# Mutating a minibinder against a YdhG-like protein

The starting design was a helical minibinder of 85 residues, set against a YdhG-like domain-containing protein from Leuconostoc.

Target sequence: MTPARNFEAYFDDHEIPAQHLAQMQLVRQYVHEIYPAITERVAYAMPGFYPVEGKKATETLLFIMAQKNWLGIYAMPTFNATYQEFLAAEGLQTGKGSIQVPYDYPADKLRQLIGKIILENLRHFDFQVPESVLPFA

Starting binder sequence: EEEEEEEEEEDFREIKEAMKRVFPGEFAALRERLRAVKDDEDALEEFIEELAGRFPENEEASEYTPWVMFYLEGNPGLMERILRQ

The predicted pose of the binder on its target:
């Protein structure tokens, strides 16, 4: 099996149900709205979002992966106390570095989650936080 | 410090179990390939991406893909320990 090389190949080669694909595309949309300079890159066989082109695979702001029962959002490496408290307040389950997002999770809450993840990882990597990301502080 | 060390040992065991699930009987061959690439950052990254491609084929291991790959890429010595058995 050859891993997908880009976002479009990932979505075409994984028999992702239409509802699940729609939520993944919504995440993709929100990421681009919140951080317009985002770079899309498939790494570790999953869609990733990077603050600049040419970063190492580990220097991602987030990965997403369709799991059978939830959308996996991977916000590694940042899980600080404030971030974990936000997840608990939203009732979201976590795995090993993953946030397990129900496929019917409300879109407005999903946007808030994505913005928080982007903010925390930009801070982790000591990047300037663009004005479009500041509302998620 | 004791809590951090215990957590790292637990992570090591879980990562090793995930690798065994995806690569049953393949550790000897993987060790040989790792030895060939571990001192070449670009080749090591390519090797890890190849390993990652095997995880989606295993439904149970799929969720662990990013966690395992993230640790292995940052810690070549950890991968060598895992494959040693």
């Amino acid at each position: 099996m050859t891993p997908a090389r880009n976002f479009e190949a990932y979505f075409d080669d994984h028999e992702i149900p239409a509802q699940h694909l729609a939520q993944m595309q919504l995440v993709r949309q929100y990421v681009h709205e919140i951080y317009p300079a985002i770079t899309e890159r498939v790494a570790y066989a999953m869609p990733g979002f990077y603050p600049v082109e040419g970063k190492k695979a580990t220097e991602t702001l987030l990965f997403i992966m369709a799991q059978k029962n939830w959308l996996g959002i991977y916000a590694m490496p940042t899980f600080n106390a404030t971030y974990q408290e936000f997840l608990a307040a939203e009732g979201l389950q976590t795995g090993k570095g993953s946030i397990q997002v129900p496929y019917d999770y409300p879109a407005d809450k999903l946007r808030q989650l994505i913005g928080k993840i982007i903010l925390e990882n930009l801070r982790h990597f000591d990047f300037q936080v663009p004005e479009s990301v500041l509302p998620f502080a | 410090e004791e809590e951090e060390e215990e957590e790292e040992e637990e992570d090591f065991r879980e990562i090793k179990e995930a690798m065994k699930r995806v690569f049953p009987g393949e550790f000897a061959a993987l060790r040989e390939r790792l030895r060939a690439v571990k001192d070449d950052e670009d080749a090591l990254e390519e090797f890890i991406e190849e390993l990652a491609g095997r995880f989606p084929e295993n439904e149970e291991a799929s969720e662990y893909t990013p966690w395992v790959m993230f640790y292995l890429e940052g810690n070549p010595g950890l991968m060598e320990r895992i494959l040693r058995q």

Binder helix 3 lay against the target's Ala43 and Tyr44, and helix 4 against its Met46, Met65, Tyr74 and Met76. Acidic residues on helix 1 paired with the target's Lys96.

All structures and effects below are model predictions, plausible but untested by experiment. Each variant was built on the best design so far, called the reference. Mutated residues are the binder's, and their contact partners are the target's.

## Ser62 to Asn and Glu63 to Asp

In helix 4, Ser62 grazed the target's Met65 and Gln67, while Glu63 brushed a pocket including Trp70, Tyr74, Ser98 and Gln100. The mutations made the binder bind worse in the model. Asn62 added nothing, and although Asp63 hydrogen-bonded to Ser98 and Gln100, helix 3 lost contact with the target's Met1 and Ala43, perhaps outweighing that gain.

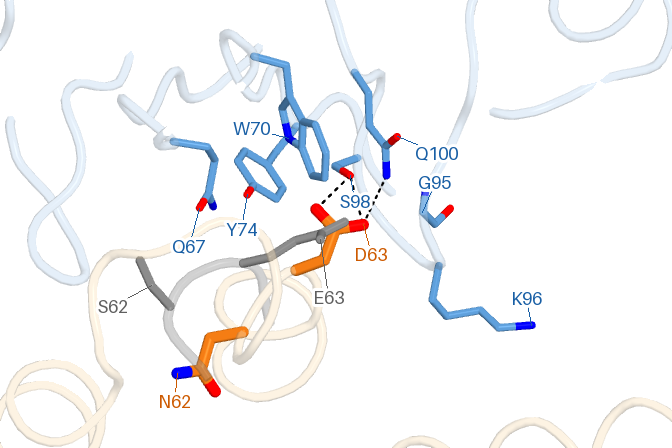
Ser62 to Asn and Glu63 to Asp near the target's Gln67, Ser98 and Gln100, with old side chains gray, new ones orange and target residues blue. In every panel, a dashed line is a polar contact in that particular model; the text goes by what most predictions agree on, which may be fewer bonds.

## Pro66 to Tyr and Trp67 to Asp

Pro66 rested on the target's Met46 and Tyr74, and Trp67 on Lys96. With these helix 4 mutations, engagement was expected to be severely impaired. No reliable pose emerged. Tyrosine may have crowded proline's site, while aspartate gave up a broad packing surface.

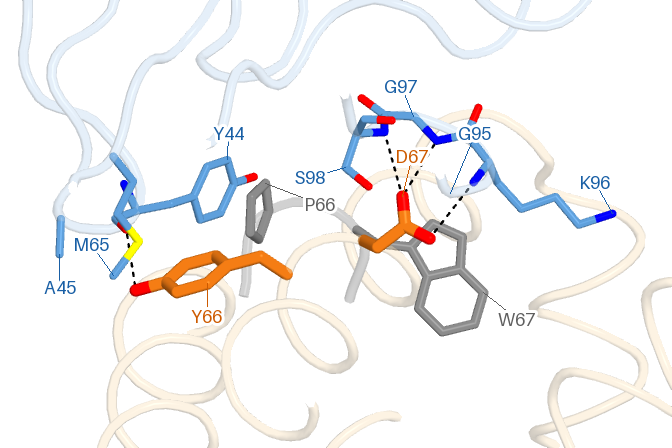
Pro66 to Tyr and Trp67 to Asp near the target's Tyr44, Met65 and Lys96.

## Glu14 to Arg and Pro66 to Tyr

Glu14 formed a salt bridge from helix 1 to the target's Lys96, and Pro66 touched Met46 and Tyr74. Predicted binding deteriorated sharply. Again the binder could not be placed with confidence. The shared tyrosine was a suspect, but arginine could also have repelled Lys96.

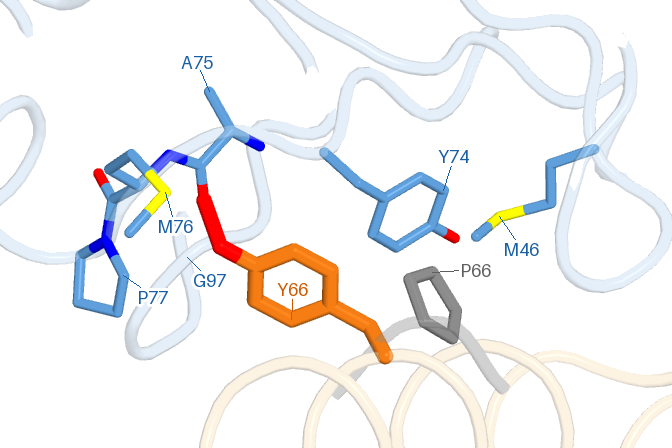
Pro66 to Tyr near the target's Met46 and Tyr74.

## Glu45 to His and Glu59 to Ile

Glu45 in helix 3 and Glu59 in the following loop made salt bridges to the target's Arg41 and Lys68, respectively. Compared with the reference, this variant showed a large gain in predicted affinity and replaced it. The pose shifted: His45 packed on Tyr44, Ile59 made a backbone hydrogen bond with Lys68, and the binder's Trp67 reached Tyr74. Exposed salt bridges often contribute little, so trading them for packing may have paid.

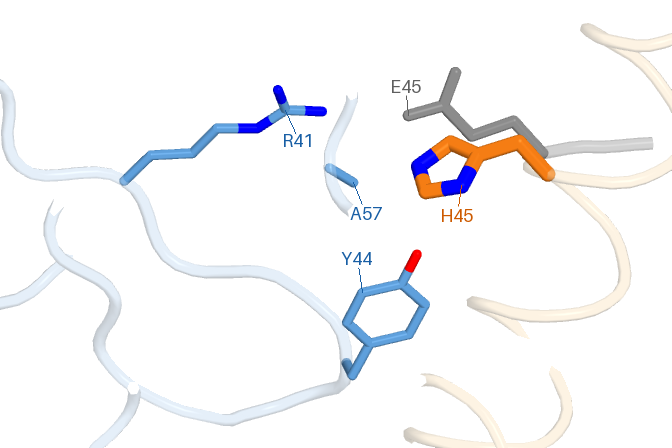
Glu45 to His near the target's Arg41 and Tyr44.

## Glu63 to Asp and Phe70 to Met

Glu63 now had no stable partner, whereas Phe70 in helix 4 filled a patch formed by the target's Tyr44, Thr58, Thr60, Phe63, Ala75 and Met76. The mutations weakened modelled binding. Asp63 hydrogen-bonded to Tyr74, Ser98 and Gln100, but Met70 lost both threonines and Met76. A flexible chain probably covered this patch less well than a flat ring.

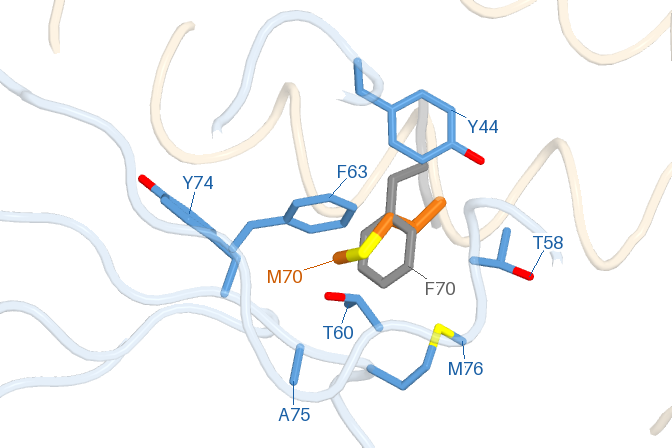
Phe70 to Met near the target's Thr58, Phe63 and Met76.

## Glu63 to Asp and Glu73 to Asp

Glu63 remained unengaged, while Glu73, in the loop after helix 4, hydrogen-bonded to the target's Tyr44 and packed on it and Thr58. Shortening both was expected to impair engagement greatly. Asp63 reached Trp70, Ser98 and Gln100, and Asp73 kept Tyr44 but lost Thr58. The binder's Ile59, Thr65 and Trp67 also lost contacts, suggesting that the shorter chains fitted this pose at their neighbors' expense.

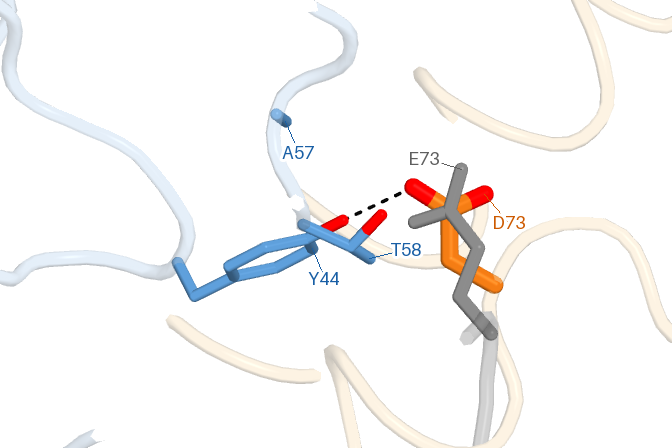
Glu73 to Asp near the target's Tyr44 and Thr58.

## Lys20 to Arg and Pro56 to Val

Neither Lys20 in helix 1 nor Pro56 in helix 3 touched the target consistently. Predicted binding improved, and this variant became the reference. Arg20 stayed clear, while Val56 packed on the target's Ala45 and Met65. The pose shifted again, bringing the binder's Ser62 into a hydrogen bond with Gln67. Valine's new hydrophobic contact was the likelier cause, though it was never tested alone.

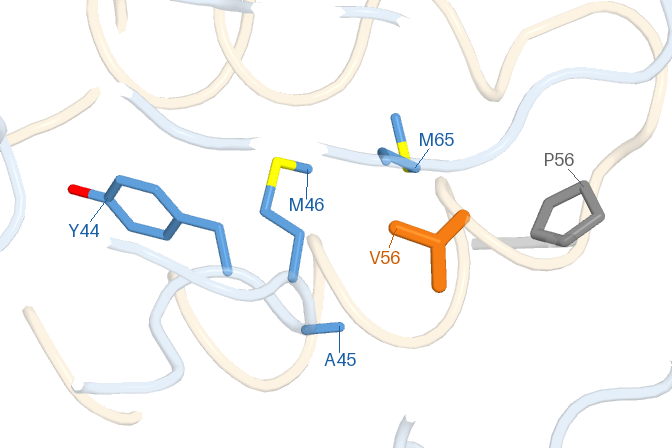
Pro56 to Val near the target's Ala45 and Met65, with the old binder laid onto the new pose.

## Ala52 to Ser and Glu57 to Gly

In helix 3, Ala52 sat on the target's Tyr44 and Glu57 grazed Met1. Against the reference, the variant showed a large loss of computed affinity. Ser52 still met Tyr44, but Gly57 held nothing. A hydroxyl may have suited the aromatic surface poorly, and glycine may have loosened the helix end.

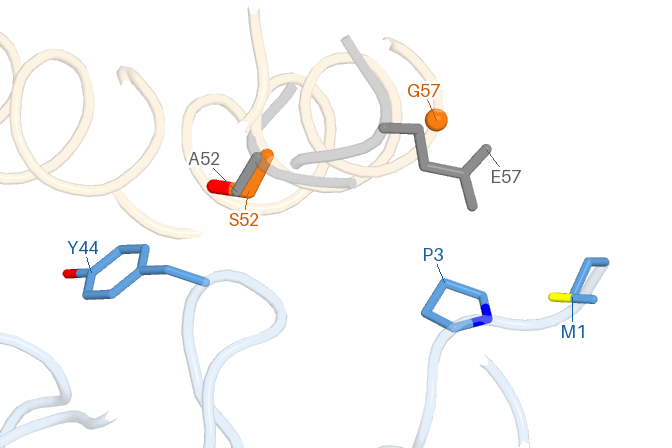
Ala52 to Ser and Glu57 to Gly near the target's Met1 and Tyr44.

## Glu49 to Pro and Pro66 to Ile

Glu49 packed on the target's Ala43 and Tyr44 and hydrogen-bonded to the Tyr44 backbone, while Pro66 lay on Met46 and Tyr74. The mutations made predicted binding far worse, leaving no dependable pose. Proline could have disrupted helix 3, and branched isoleucine may have fitted position 66 badly.

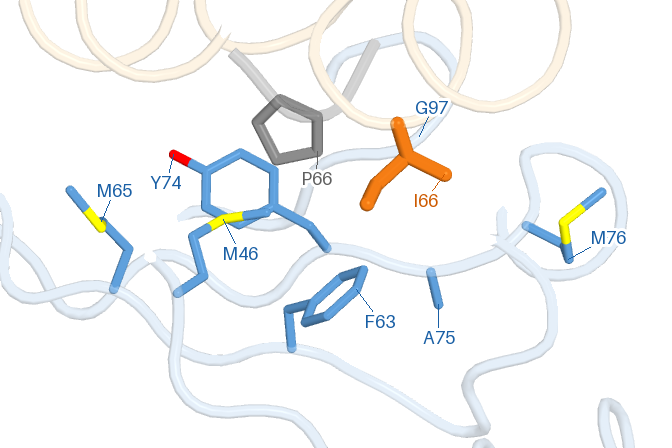
Pro66 to Ile near the target's Met46 and Tyr74.

## Glu63 to Asp and Glu73 to Asp on the Val56 reference

Glu63 now packed on the target's Trp70 and made a backbone hydrogen bond to Tyr74, while Glu73 held Tyr44 and Thr58. With both shortened, engagement was expected to be enhanced, and the mutations were kept. Asp63 hydrogen-bonded to Trp70, Tyr74, Ser98 and Gln100 and packed on both rings, while Asp73 retained Tyr44. This same pair had fared badly earlier, so the intervening shift probably positioned the short carboxylate to use the whole pocket.

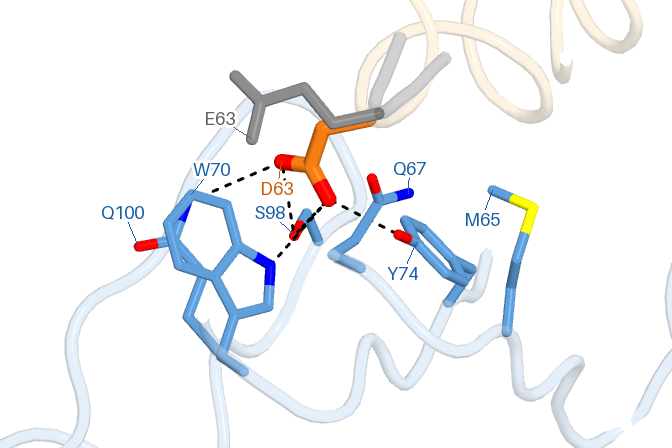
Glu63 to Asp near the target's Trp70, Tyr74, Ser98 and Gln100.

## Glu46 to Leu and Ser62 to Ala

Glu46 in helix 3 paired with the target's Arg5, and Ser62 hydrogen-bonded to Gln67. Modelled binding deteriorated greatly. Both interactions vanished, as expected of nonpolar replacements, and the binder's Asp63 lost its bond to Gln100. These polar contacts may have steadied one another.

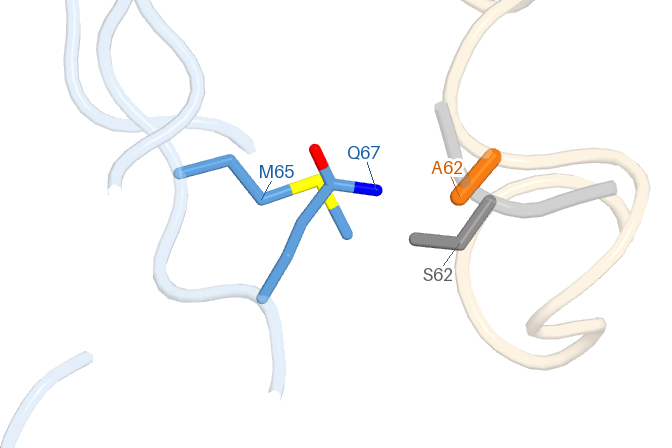
Ser62 to Ala near the target's Met65 and Gln67.

## Glu49 to Asp and Val56 to Ile

Glu49 lay along the target's Ala43 and Tyr44, and Val56 against Ala45 and Met65. Relative to the reference, the variant lost predicted affinity. Ile56 kept valine's partners. Asp49 kept the hydrogen bond to the Tyr44 backbone but no longer packed, suggesting that glutamate's extra methylene was useful.

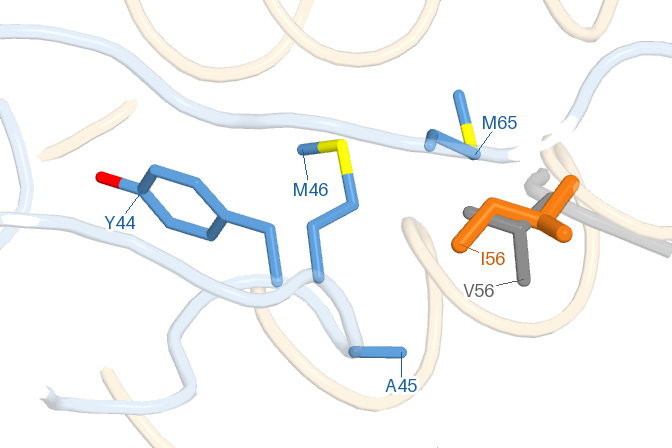
Val56 to Ile near the target's Ala45 and Met65.

## Phe47 to Val and Phe70 to Met

Phe47 in helix 3 had no lasting target contact, while Phe70 covered the patch around the target's Phe63. The mutations made the binder bind much worse in the model. Met70 kept most partners, exchanging Thr60 for Tyr44, so the contacts hardly explained the drop. The smaller Val47 may have weakened the binder's own core.

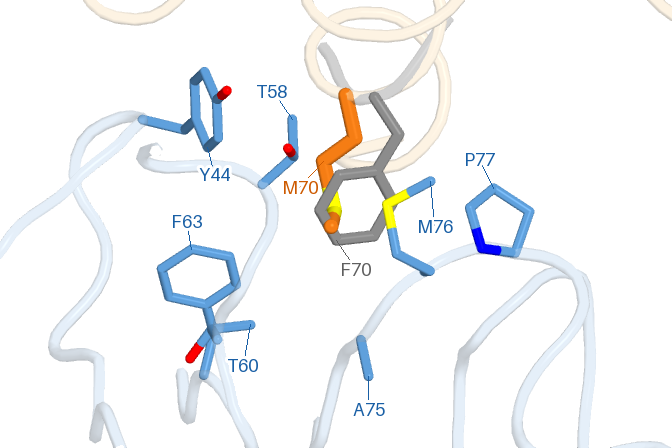
Phe70 to Met near the target's Tyr44, Thr60 and Phe63.

## Glu14 to Ile and Glu17 to Pro

In helix 1, Glu14 paired with the target's Lys96 and Glu17 had no steady partner. With these mutations, engagement was predicted to suffer badly. Neither new residue held the target, and the binder's Asp63 lost its bonds to Ser98 and Gln100. The missing salt bridge and a helix distorted by proline could both have contributed.

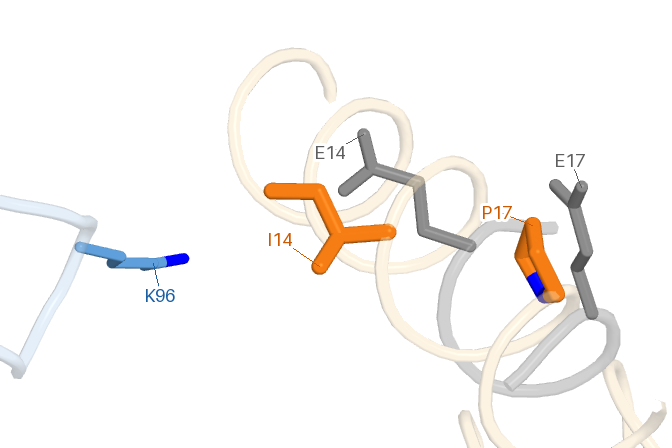
Glu14 to Ile and Glu17 to Pro with the target's Lys96.

## Ser62 to Arg and Phe70 to Met

Ser62 hydrogen-bonded to the target's Gln67, and Phe70 occupied its usual patch. Predicted binding remained comparable, and the reference stayed. Met70 lost Thr60 and Phe63, but Arg62 kept the Gln67 bond, added another to the Ala66 backbone and packed on Met65. A gain at one site may have offset a loss at the other.

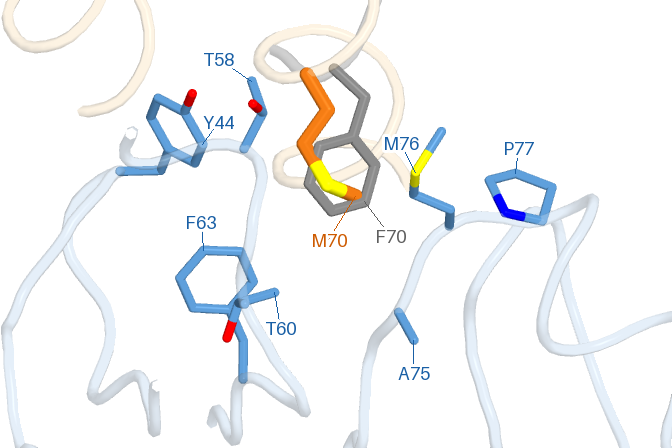
Phe70 to Met near the target's Thr58, Ala75 and Met76.

## Ala52 to Thr and Asp63 to Tyr

Ala52 touched the target's Tyr44, and Asp63 was bonded into the pocket beside Trp70. The variant fell far below the reference in predicted affinity. No trustworthy pose remained. Tyrosine was probably too large for the pocket, though threonine could also have crowded Tyr44.

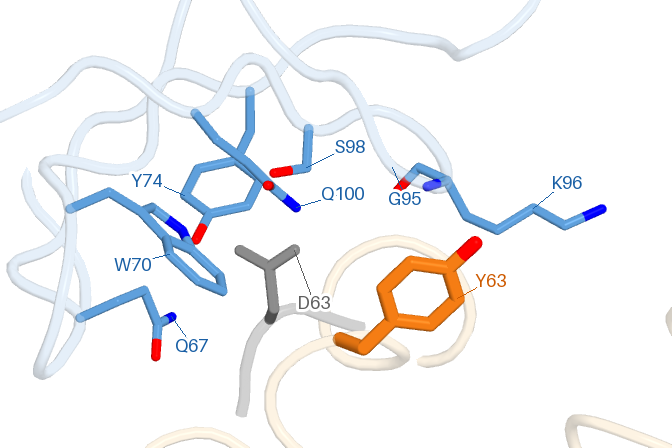
Asp63 to Tyr near the target's Trp70, Tyr74 and Gln100, with the variant laid onto the earlier pose.

## Ala52 to Trp and Phe70 to Met

Ala52 and Phe70 lay on the target's Tyr44 and its Phe63 patch, respectively. Replacing them made modelled binding much worse. Trp52 packed on Tyr44 and Ala45, but its binder neighbors Ile48 and Val56 lost those same partners, as though displaced by its bulk. Met70 also gave up Thr60 and Met76.

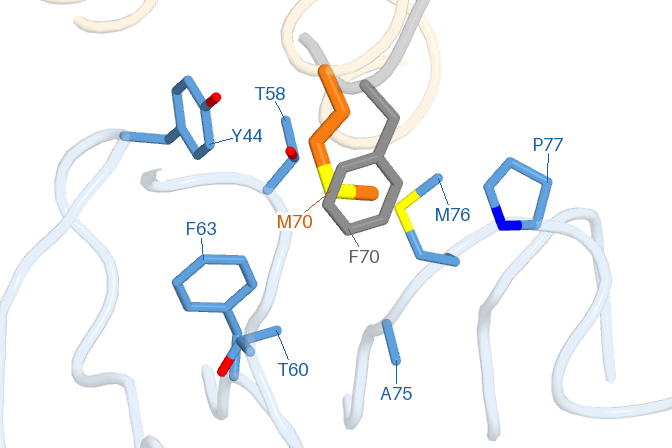
Phe70 to Met near the target's Thr60, Phe63 and Met76.

## Phe70 to His and Asp73 to Pro

Phe70 filled its patch, and Asp73 hydrogen-bonded to the target's Tyr44. With both mutated, engagement was expected to be severely impaired. The model found no convincing pose. Histidine brought polarity to a largely hydrophobic site, and proline's side chain could not hydrogen-bond, so either may have been responsible.

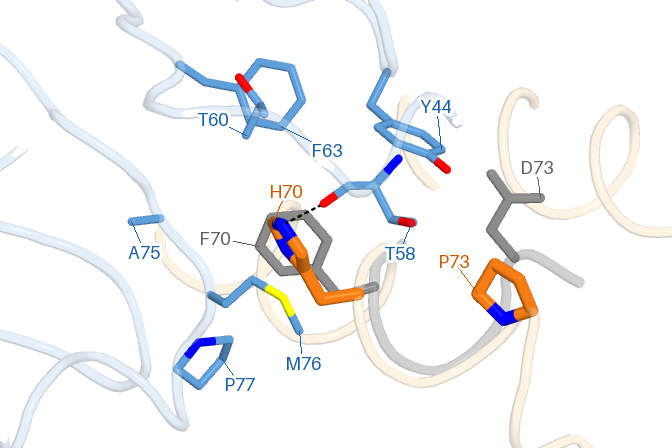
Phe70 to His and Asp73 to Pro near the target's Tyr44 and Phe63.

## The final design and what the target favored

The best design carried Lys20 to Arg, Glu45 to His, Pro56 to Val, Glu59 to Ile, Glu63 to Asp and Glu73 to Asp. It was predicted to bind far better than the start, with a confidently modelled interface.

Final binder sequence: EEEEEEEEEEDFREIKEAMRRVFPGEFAALRERLRAVKDDEDALHEFIEELAGRFVENIEASDYTPWVMFYLDGNPGLMERILRQ

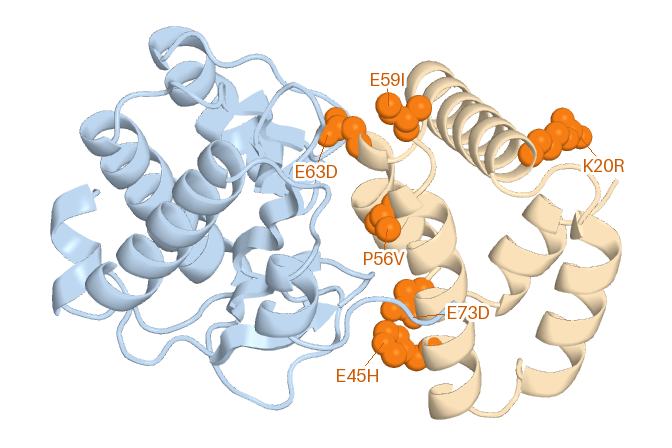
The final complex, with the target pale blue, the binder pale orange and side chains differing from the start as orange spheres.

Because mutations came in pairs, preferences at single positions remained inferences. The predictions favored close packing around the target's Tyr44 by the binder's Ile48, Glu49, small Ala52 and Met69, with Asp73 supplying a hydrogen bond. They also favored Val56 against the target's Ala45 and Met65, compact Pro66 against Met46 and Tyr74, Trp67 against Pro77 and Lys96, and aromatic Phe70 over the Phe63 patch.

Among polar contacts, they favored acids at binder positions 11 and 14 facing Lys96 and at 46 facing Arg5, along with a hydrogen-bonding side chain at 62. Aspartate suited position 63, but only once Val56 and Arg20 were in place. The predictions argued against bulk at 52, 63 or 66, new prolines within helices, and stripping away the polar groups that met Lys96, Arg5 and Gln67.